Shaping a minibinder against RNA pyrophosphohydrolase

An arginine on a loop of RNA pyrophosphohydrolase offers a binder a positive charge, hydrogen-bond donors and a long side chain to lie against. It belongs to the site approached here by a 72-residue, three-helix minibinder. All structures and binding outcomes below are computational estimates, and none has been measured.

Target sequence: MIDSDGYRANVGIIISNQAGQVLWARRIGQHSWQFPQGGIDEGESAEQAMYRELYEEVGLRPDDVDIISSSRSWLRYRLPKRLIREGTNPVCIGQKQRWFLLRLTGKDDSVKLDASGHPEFDEWRWVSYWYPVRQVVSFKREVYRKAMKEFVAAVQAQARDRRPSKNKRKKRKRHNNAR

Starting binder sequence: SDLTYEQIKARFEELMEDLIEDMKANNKTPEEAMAELAAYVYNYLQVDGRDGLTLEEQNELYAIFEEMLAEQ

Here is the predicted structure of the unmutated complex.
Amino acid sequence: MIDSDGYRANVGIIISNQAGQVLWARRIGQHSWQFPQGGIDEGESAEQAMYRELYEEVGLRPDDVDIISSSRSWLRYRLPKRLIREGTNPVCIGQKQRWFLLRLTGKDDSVKLDASGHPEFDEWRWVSYWYPVRQVVSFKREVYRKAMKEFVAAVQAQARDRRPSKNKRKKRKRHNNAR
Amino acid sequence: SDLTYEQIKARFEELMEDLIEDMKANNKTPEEAMAELAAYVYNYLQVDGRDGLTLEEQNELYAIFEEMLAEQ
Repeated sequence: MIDSDGYRANVGIIISNQAGQVLWARRIGQHSWQFPQGGIDEGESAEQAMYRELYEEVGLRPDDVDIISSSRSWLRYRLPKRLIREGTNPVCIGQKQRWFLLRLTGKDDSVKLDASGHPEFDEWRWVSYWYPVRQVVSFKREVYRKAMKEFVAAVQAQARDRRPSKNKRKKRKRHNNAR
Repeated sequence: SDLTYEQIKARFEELMEDLIEDMKANNKTPEEAMAELAAYVYNYLQVDGRDGLTLEEQNELYAIFEEMLAEQ
């Protein structure tokens, strides 16, 4: 949905591993690389949209990840003026994104790019934490930089304070059966 | 009030000119410039909603830019 300032609500998803690397994915067709992302549907919270997009784009379910952090505010970017359709009501001038930092708790083979039957991506890889800021298309770069700057302390703290992996510690439940 | 495809195409062709200048100024490859266009097309479809571009229209934009890049 488009807000009163002309922004369509969206979520962005940064999936980290134990080494502090992040999941980087290639769009089918034109091969541009990005983080998973998608629109927030009417009636969804940002977290609900995040889990829906997580499954649709990379095949991961809530049990496959831990939420480490989420952005405190919307991060916005605009379309170039020439691409704005001024005759619409409301006029959409850009997107606003809530960002989520996740930790993959399962194995890499839990990632399934064709889980929905309508894949968005055809390749993924782990990359160093700051690599996406240098490599993403230029008009997204400032939003990526802000989101990753907000999350870097959490990624570092997570690596230092290692949380039990669901795969490594499933024989003892985290909340009731201490691993 | 709604833009025709020819109007949208003309706007994207202006963007393509800017992307070529950016490619030259920043020593990008043609592949990197094409990735920039693809990201703008995708973002346009997500922002402008369901009345965006058909697959055939998207492919025409890519073909135009491929030809422009080949002329460099």

That arginine is target Arg85. Each variant is made from, and compared with, the parent, meaning the best design so far.

Does E36R make the binder less effective at binding the target?

Result: Yes, it is predicted to be less effective. Binder Glu36, in the second helix, rests against target Val137 and Ser138 and hydrogen-bonds to the serine's side chain and backbone. With arginine, no reliable binding arrangement emerges, perhaps because it cannot accept those bonds. The parent stays.

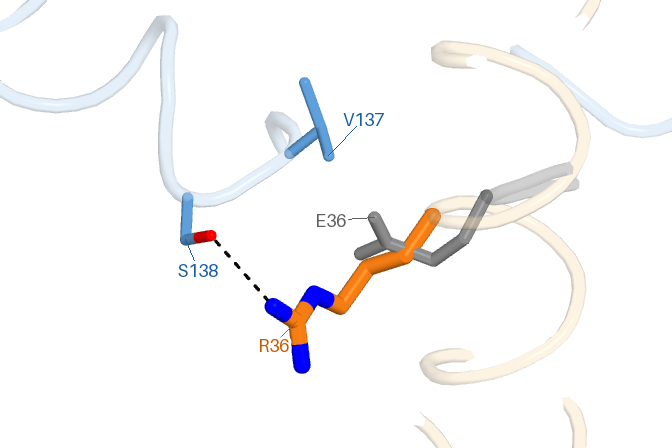
E36R beside target Val137 and Ser138, with the old side chain gray, the new one orange and target residues blue. Here and below, any dashes link polar atoms that lie close in one sampled model; the text counts only contacts that most of the models share.

Does A39W leave the target more firmly bound than the parent does?

Result: No, less firmly, by prediction. Binder Ala39, in the second helix, sits against target Val137 and Phe139. Tryptophan leaves the binder's placement uncertain, plausibly for lack of room, and is dropped.

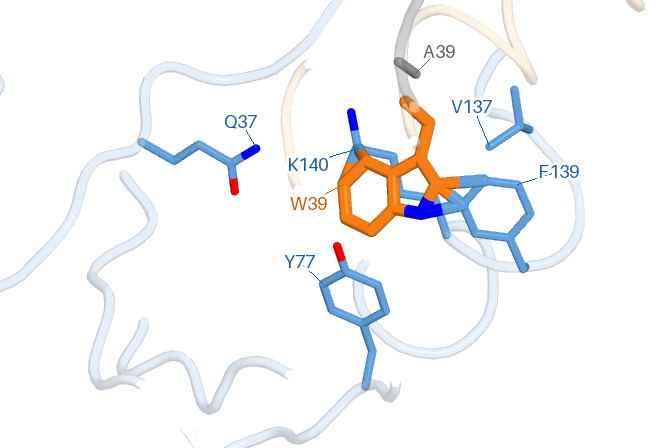
A39W near target Gln37, Tyr77, Val137, Phe139 and Lys140.

Could A39I weaken the interaction?

Result: Yes, it is predicted to weaken it greatly. Again the complex cannot be modelled with confidence. Both replacements are hydrophobic, so the spot by target Val137 and Phe139 seems to need smallness above all. Alanine stays.

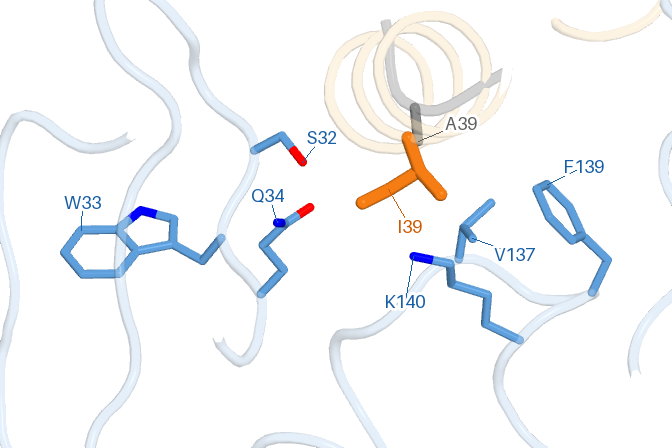
A39I near target Ser32, Trp33, Gln34, Val137, Phe139 and Lys140.

Do D2T, L3R and D51L together hurt or help binding?

Result: They hurt predicted binding and are dropped. All lie in binder loops, where Asp2 and Leu3 have no lasting target contact and Asp51 only grazes target Arg85. The variant has no dependable placement, which such sparse contacts do not explain.

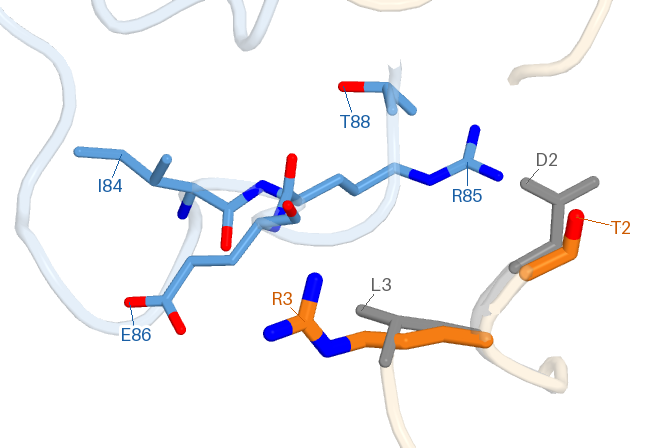
L3R and D2T, laid onto the parent's pose, near target Ile84, Arg85, Glu86 and Thr88.

Does Y62L favor or disfavor binding?

Result: Neither, as computed. Binder Tyr62, in the third helix, leans on target Gln30, whereas leucine just brushes target His31. Nearby, binder Met34 and Ala38 gain contact with that histidine, perhaps compensating. The parent is retained.

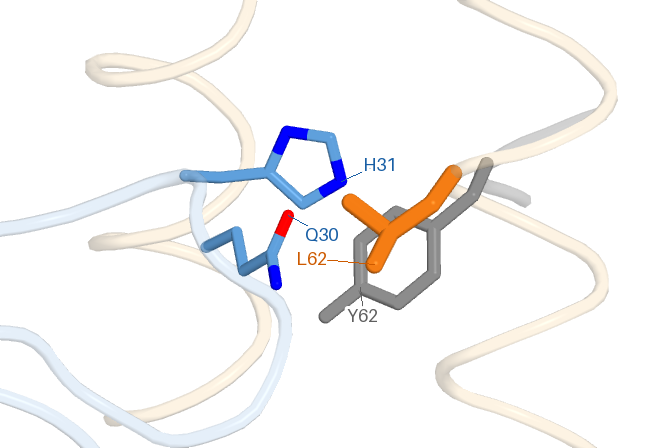
Y62L beside target Gln30 and His31.

Are S1Q, D18E and Y40A likely to harm binding?

Result: Yes, the predicted harm is large. Binder Ser1 skims target Gly87, binder Asp18 forms a salt bridge with target Arg82, and binder Tyr40 nestles against target Pro80, Leu83 and Phe139. The variant cannot be placed reliably and is discarded. Losing the ring from that nonpolar patch is a plausible cause, though it is not isolated.

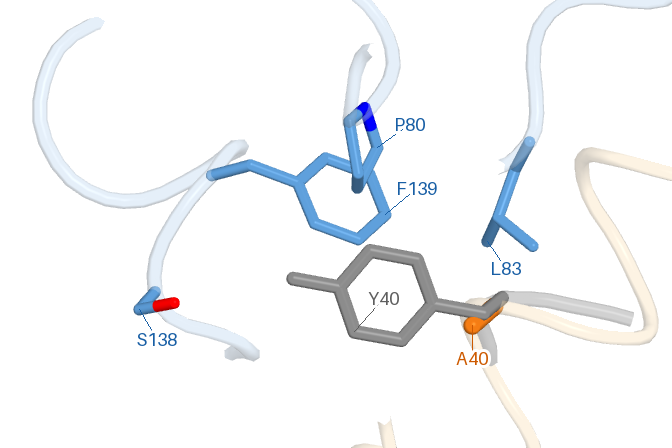
Y40A near target Pro80, Leu83, Ser138 and Phe139.

Does A38S make the binder less effective?

Result: No, it is expected to be about equally effective. Binder Ala38, in the second helix, touches target Gln30, while serine hydrogen-bonds to target Arg27 and Gln30. These bonds may only repay the cost of taking a hydroxyl out of water. Alanine is kept.

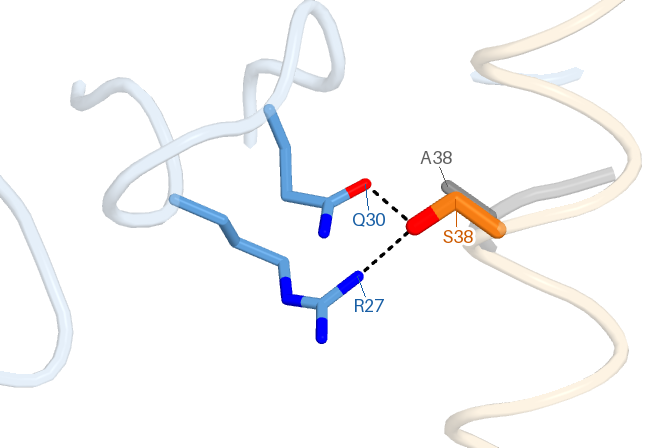
A38S beside target Arg27 and Gln30.

Does D48Y leave the target more firmly bound?

Result: Yes, far more firmly in the prediction, and this becomes the parent. Binder Asp48, late in the second helix, lies against target Arg85 in a salt bridge. Tyrosine gives up the charge pairing but keeps the contact, reaches target Leu79 and hydrogen-bonds to the backbone of target Arg85 and Cys92. A broad ring with a polar tip apparently suits this loop better than a negative charge. Elsewhere, binder Glu14 gains a salt bridge with target Arg82.

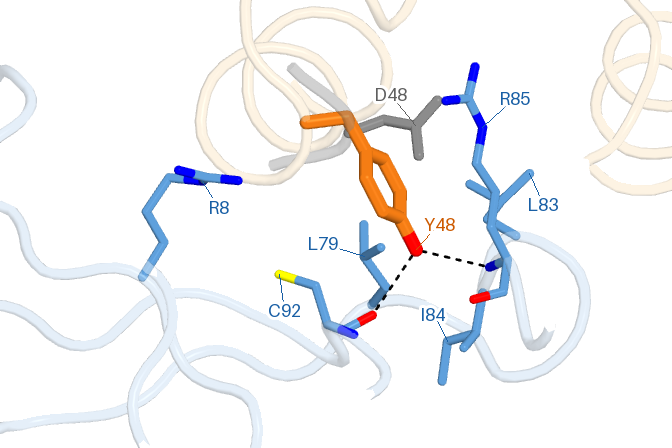
D48Y near target Arg8, Leu79, Leu83, Ile84, Arg85 and Cys92.

Could I8V, L15S and D51G weaken the interaction?

Result: Yes, a large weakening is predicted, so the parent stands. In the first helix, valine loses binder Ile8's faint contact with target Arg85, while serine, like Leu15 before it, grazes target Arg82 and Leu83. Glycine loses binder Asp51's backbone hydrogen bond to target Arg85. A looser binder core or floppier loop may contribute, but the mutations cannot be separated.

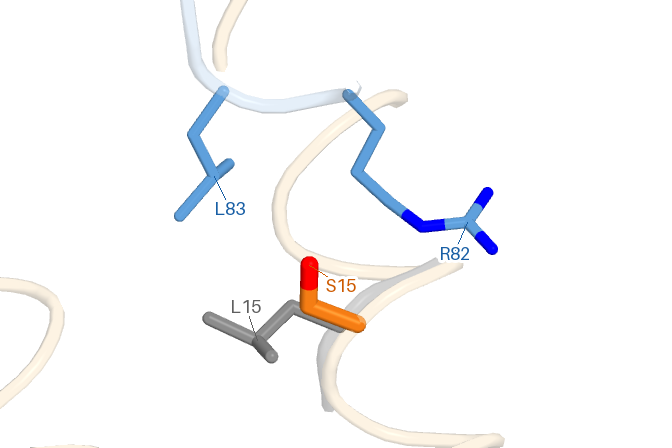
L15S beside target Arg82 and Leu83.

Do E14G, N43M and Y44V hurt or help binding?

Result: They help predicted binding, and all are carried forward. Binder Asn43, in the second helix, hydrogen-bonds to target Gln95 and touches target Phe139. Methionine trades that bond for broad contact with target Tyr77, Leu79, Gly94, Gln95 and Phe139. Binder Gly14 loses the salt bridge to target Arg82, and binder Val44 keeps target Leu83 but loses Leu79 and the hydrogen bond to Arg85. Better packing may outweigh these losses, although no mutation is tested alone.

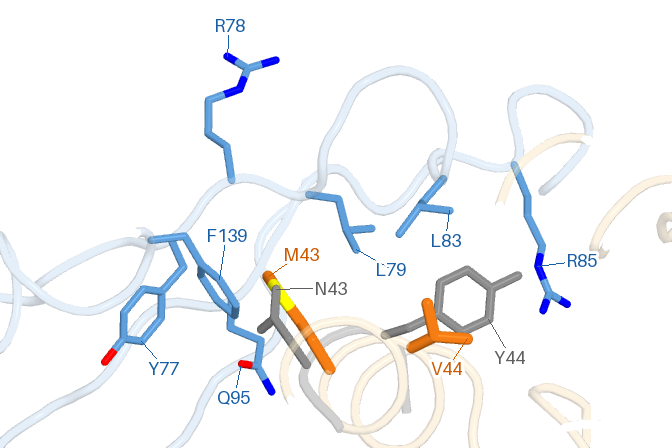
N43M and Y44V near target Tyr77, Arg78, Leu79, Leu83, Arg85, Gln95 and Phe139.

Does M43D favor or disfavor binding?

Result: It disfavors modelled binding. Aspartate gains a hydrogen bond to target Tyr77 and a salt bridge with target Lys140, but lacks methionine's contact with target Leu79, Gly94 and Gln95. Filling this pocket seems worth more than pairing charges in it, and methionine stays.

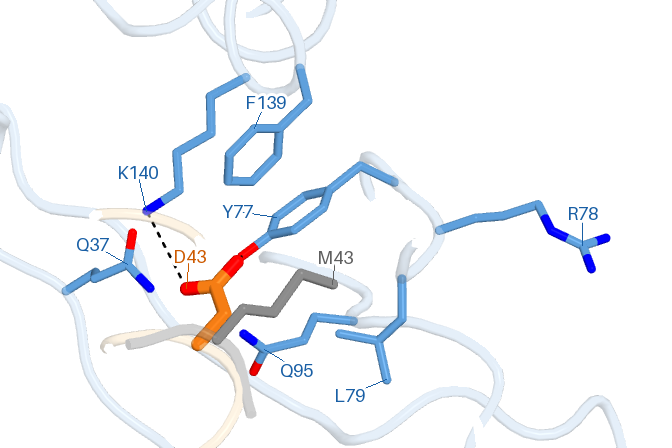
M43D near target Tyr77, Leu79, Gln95, Phe139 and Lys140.

Is Y42K likely to harm binding?

Result: No, it is predicted to be about neutral, and is not adopted. Binder Tyr42, in the second helix, lies against target Arg27 and Glu120, hydrogen-bonding to the latter. Lysine forms a salt bridge with the glutamate but sits near the positive arginine, so attraction and repulsion may cancel.

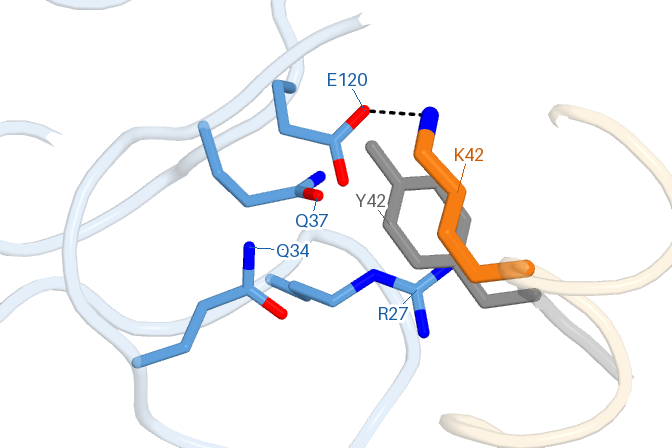
Y42K near target Arg27, Gln34, Gln37 and Glu120.

Does Y40F make the binder less effective?

Result: No, it is computed to be about as effective. Phenylalanine keeps tyrosine's contact with target Pro80 and Phe139, though not Leu83, suggesting that the ring matters more than the hydroxyl. The parent is unchanged.

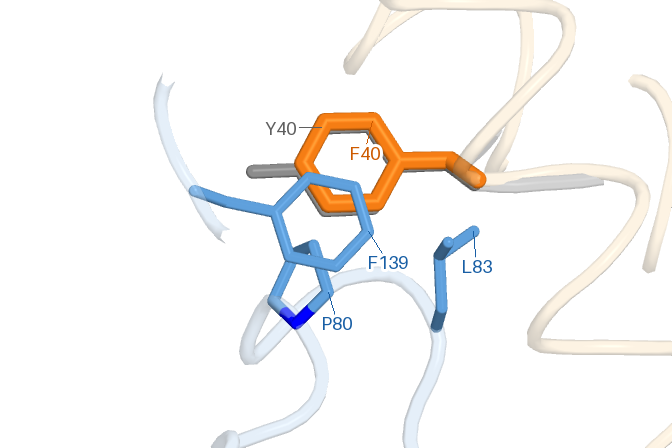
Y40F beside target Pro80, Leu83 and Phe139.

Does L3Q leave the target more firmly bound?

Result: No, less firmly, as modelled, so leucine stays. Either side chain at this binder loop position rests on target Arg85, so the direct contact does not explain the drop. Indirect changes may: binder Arg11 loses a salt bridge with target Glu86, and binder Tyr48 shifts a hydrogen bond from the backbone of target Leu83 to that of Cys92.

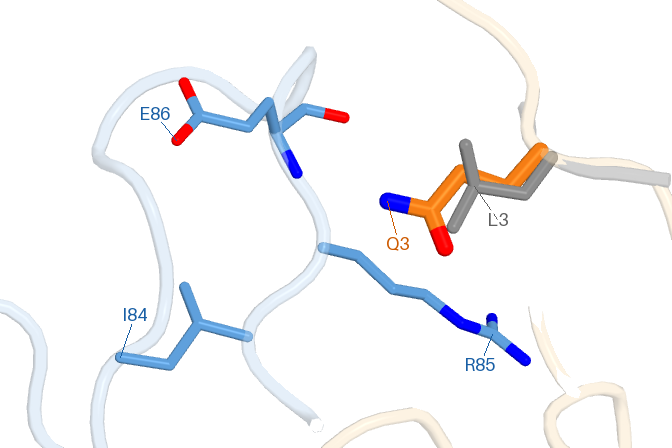
L3Q near target Ile84, Arg85 and Glu86.

Could L15D, K28Y and E36F weaken the interaction?

Result: Yes, severely, according to the prediction. In the parent, binder Leu15 touches target Pro80, binder Lys28 skims target Ser138, and binder Glu36 hydrogen-bonds to that serine. The variant yields no trustworthy complex and is dropped. Charging a nonpolar position and removing the glutamate's bonds could both contribute.

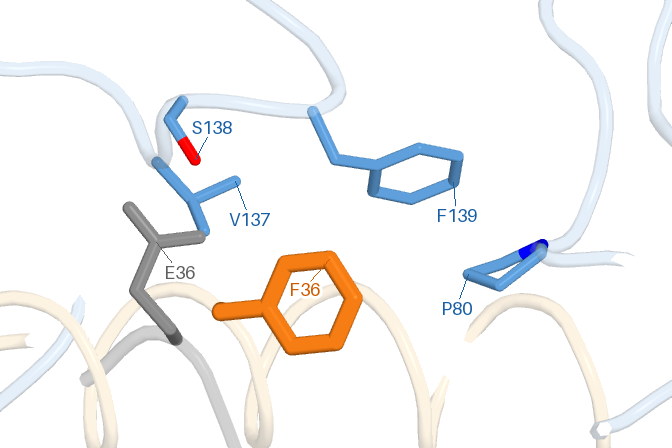
E36F near target Pro80, Val137, Ser138 and Phe139.

Does V44Y hurt or help binding?

Result: It helps predicted binding and gives the new parent. Binder Val44 touches only target Leu83, while the restored tyrosine also lies along target Arg85 and hydrogen-bonds to it. Binder Asp2 gains a salt bridge with the same arginine. This suggests that the earlier combined gain comes from E14G, N43M or both, despite Y44V.

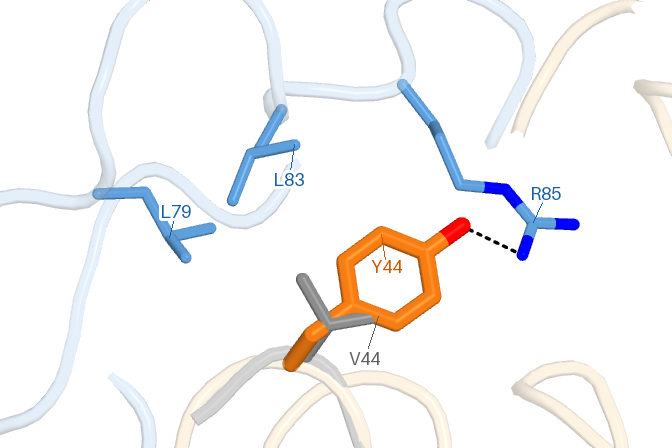
V44Y beside target Leu79, Leu83 and Arg85.

Do R11M, T29S and V47M favor or disfavor binding?

Result: They disfavor computed binding and are not kept. Binder Met11 touches target Arg82 and Leu83 but loses arginine's hydrogen bonds to the backbone of target Arg82 and Ile84. Binder position 29 has no persistent target contact either way. Binder Met47 keeps valine's contacts and adds packing against target Arg8, Gly94 and Gln95, while binder Glu36 loses part of its hold on target Ser138. Lost hydrogen bonds may outweigh added packing, but no single mutation can be blamed.

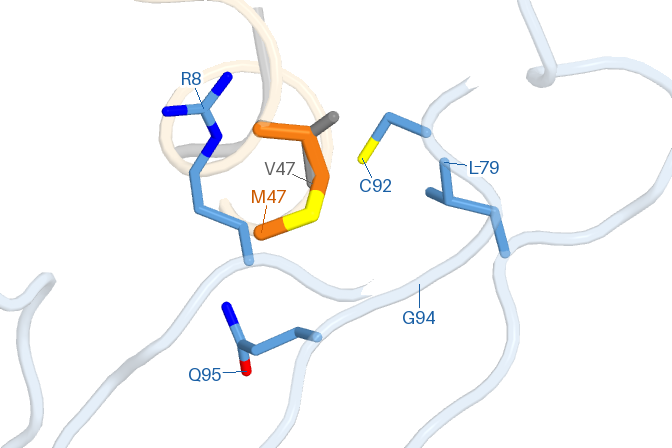
V47M near target Arg8, Leu79, Cys92, Gly94 and Gln95.

The best design overall carries E14G, N43M and D48Y, and is predicted to bind far better than the start.

Final binder sequence: SDLTYEQIKARFEGLMEDLIEDMKANNKTPEEAMAELAAYVYMYLQVYGRDGLTLEEQNELYAIFEEMLAEQ

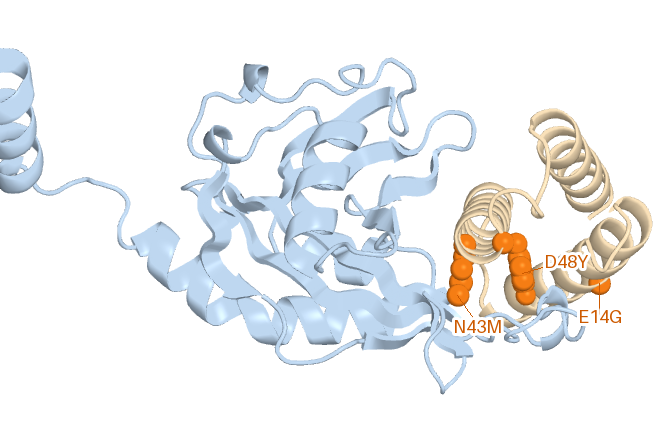
The whole final complex, with the target pale blue, the binder pale orange and side chains that differ from the start as orange spheres.

What does this target want from a binder?

The predictions favor an interface carried by the binder's second helix. Tyrosines at 44 and 48 combine packing with hydrogen bonds along the target's Arg85 loop, and methionine at 43 fills the pocket by target Tyr77, Leu79 and Phe139. Binder position 40 takes either tyrosine or phenylalanine, 39 does best as a small alanine, and glutamate at 36 bonds to target Ser138. Beyond that helix, the predictions support keeping binder Leu3 and, less certainly because they change only in combinations, Arg11 and Leu15.

Binder positions 38, 42 and 62 tolerate the replacements tried, without gain. The predictions argue against bulk at 39, arginine at 36 and aspartate at 43 or 48, where a salt bridge appears to be worth less than a side chain that fits the surface.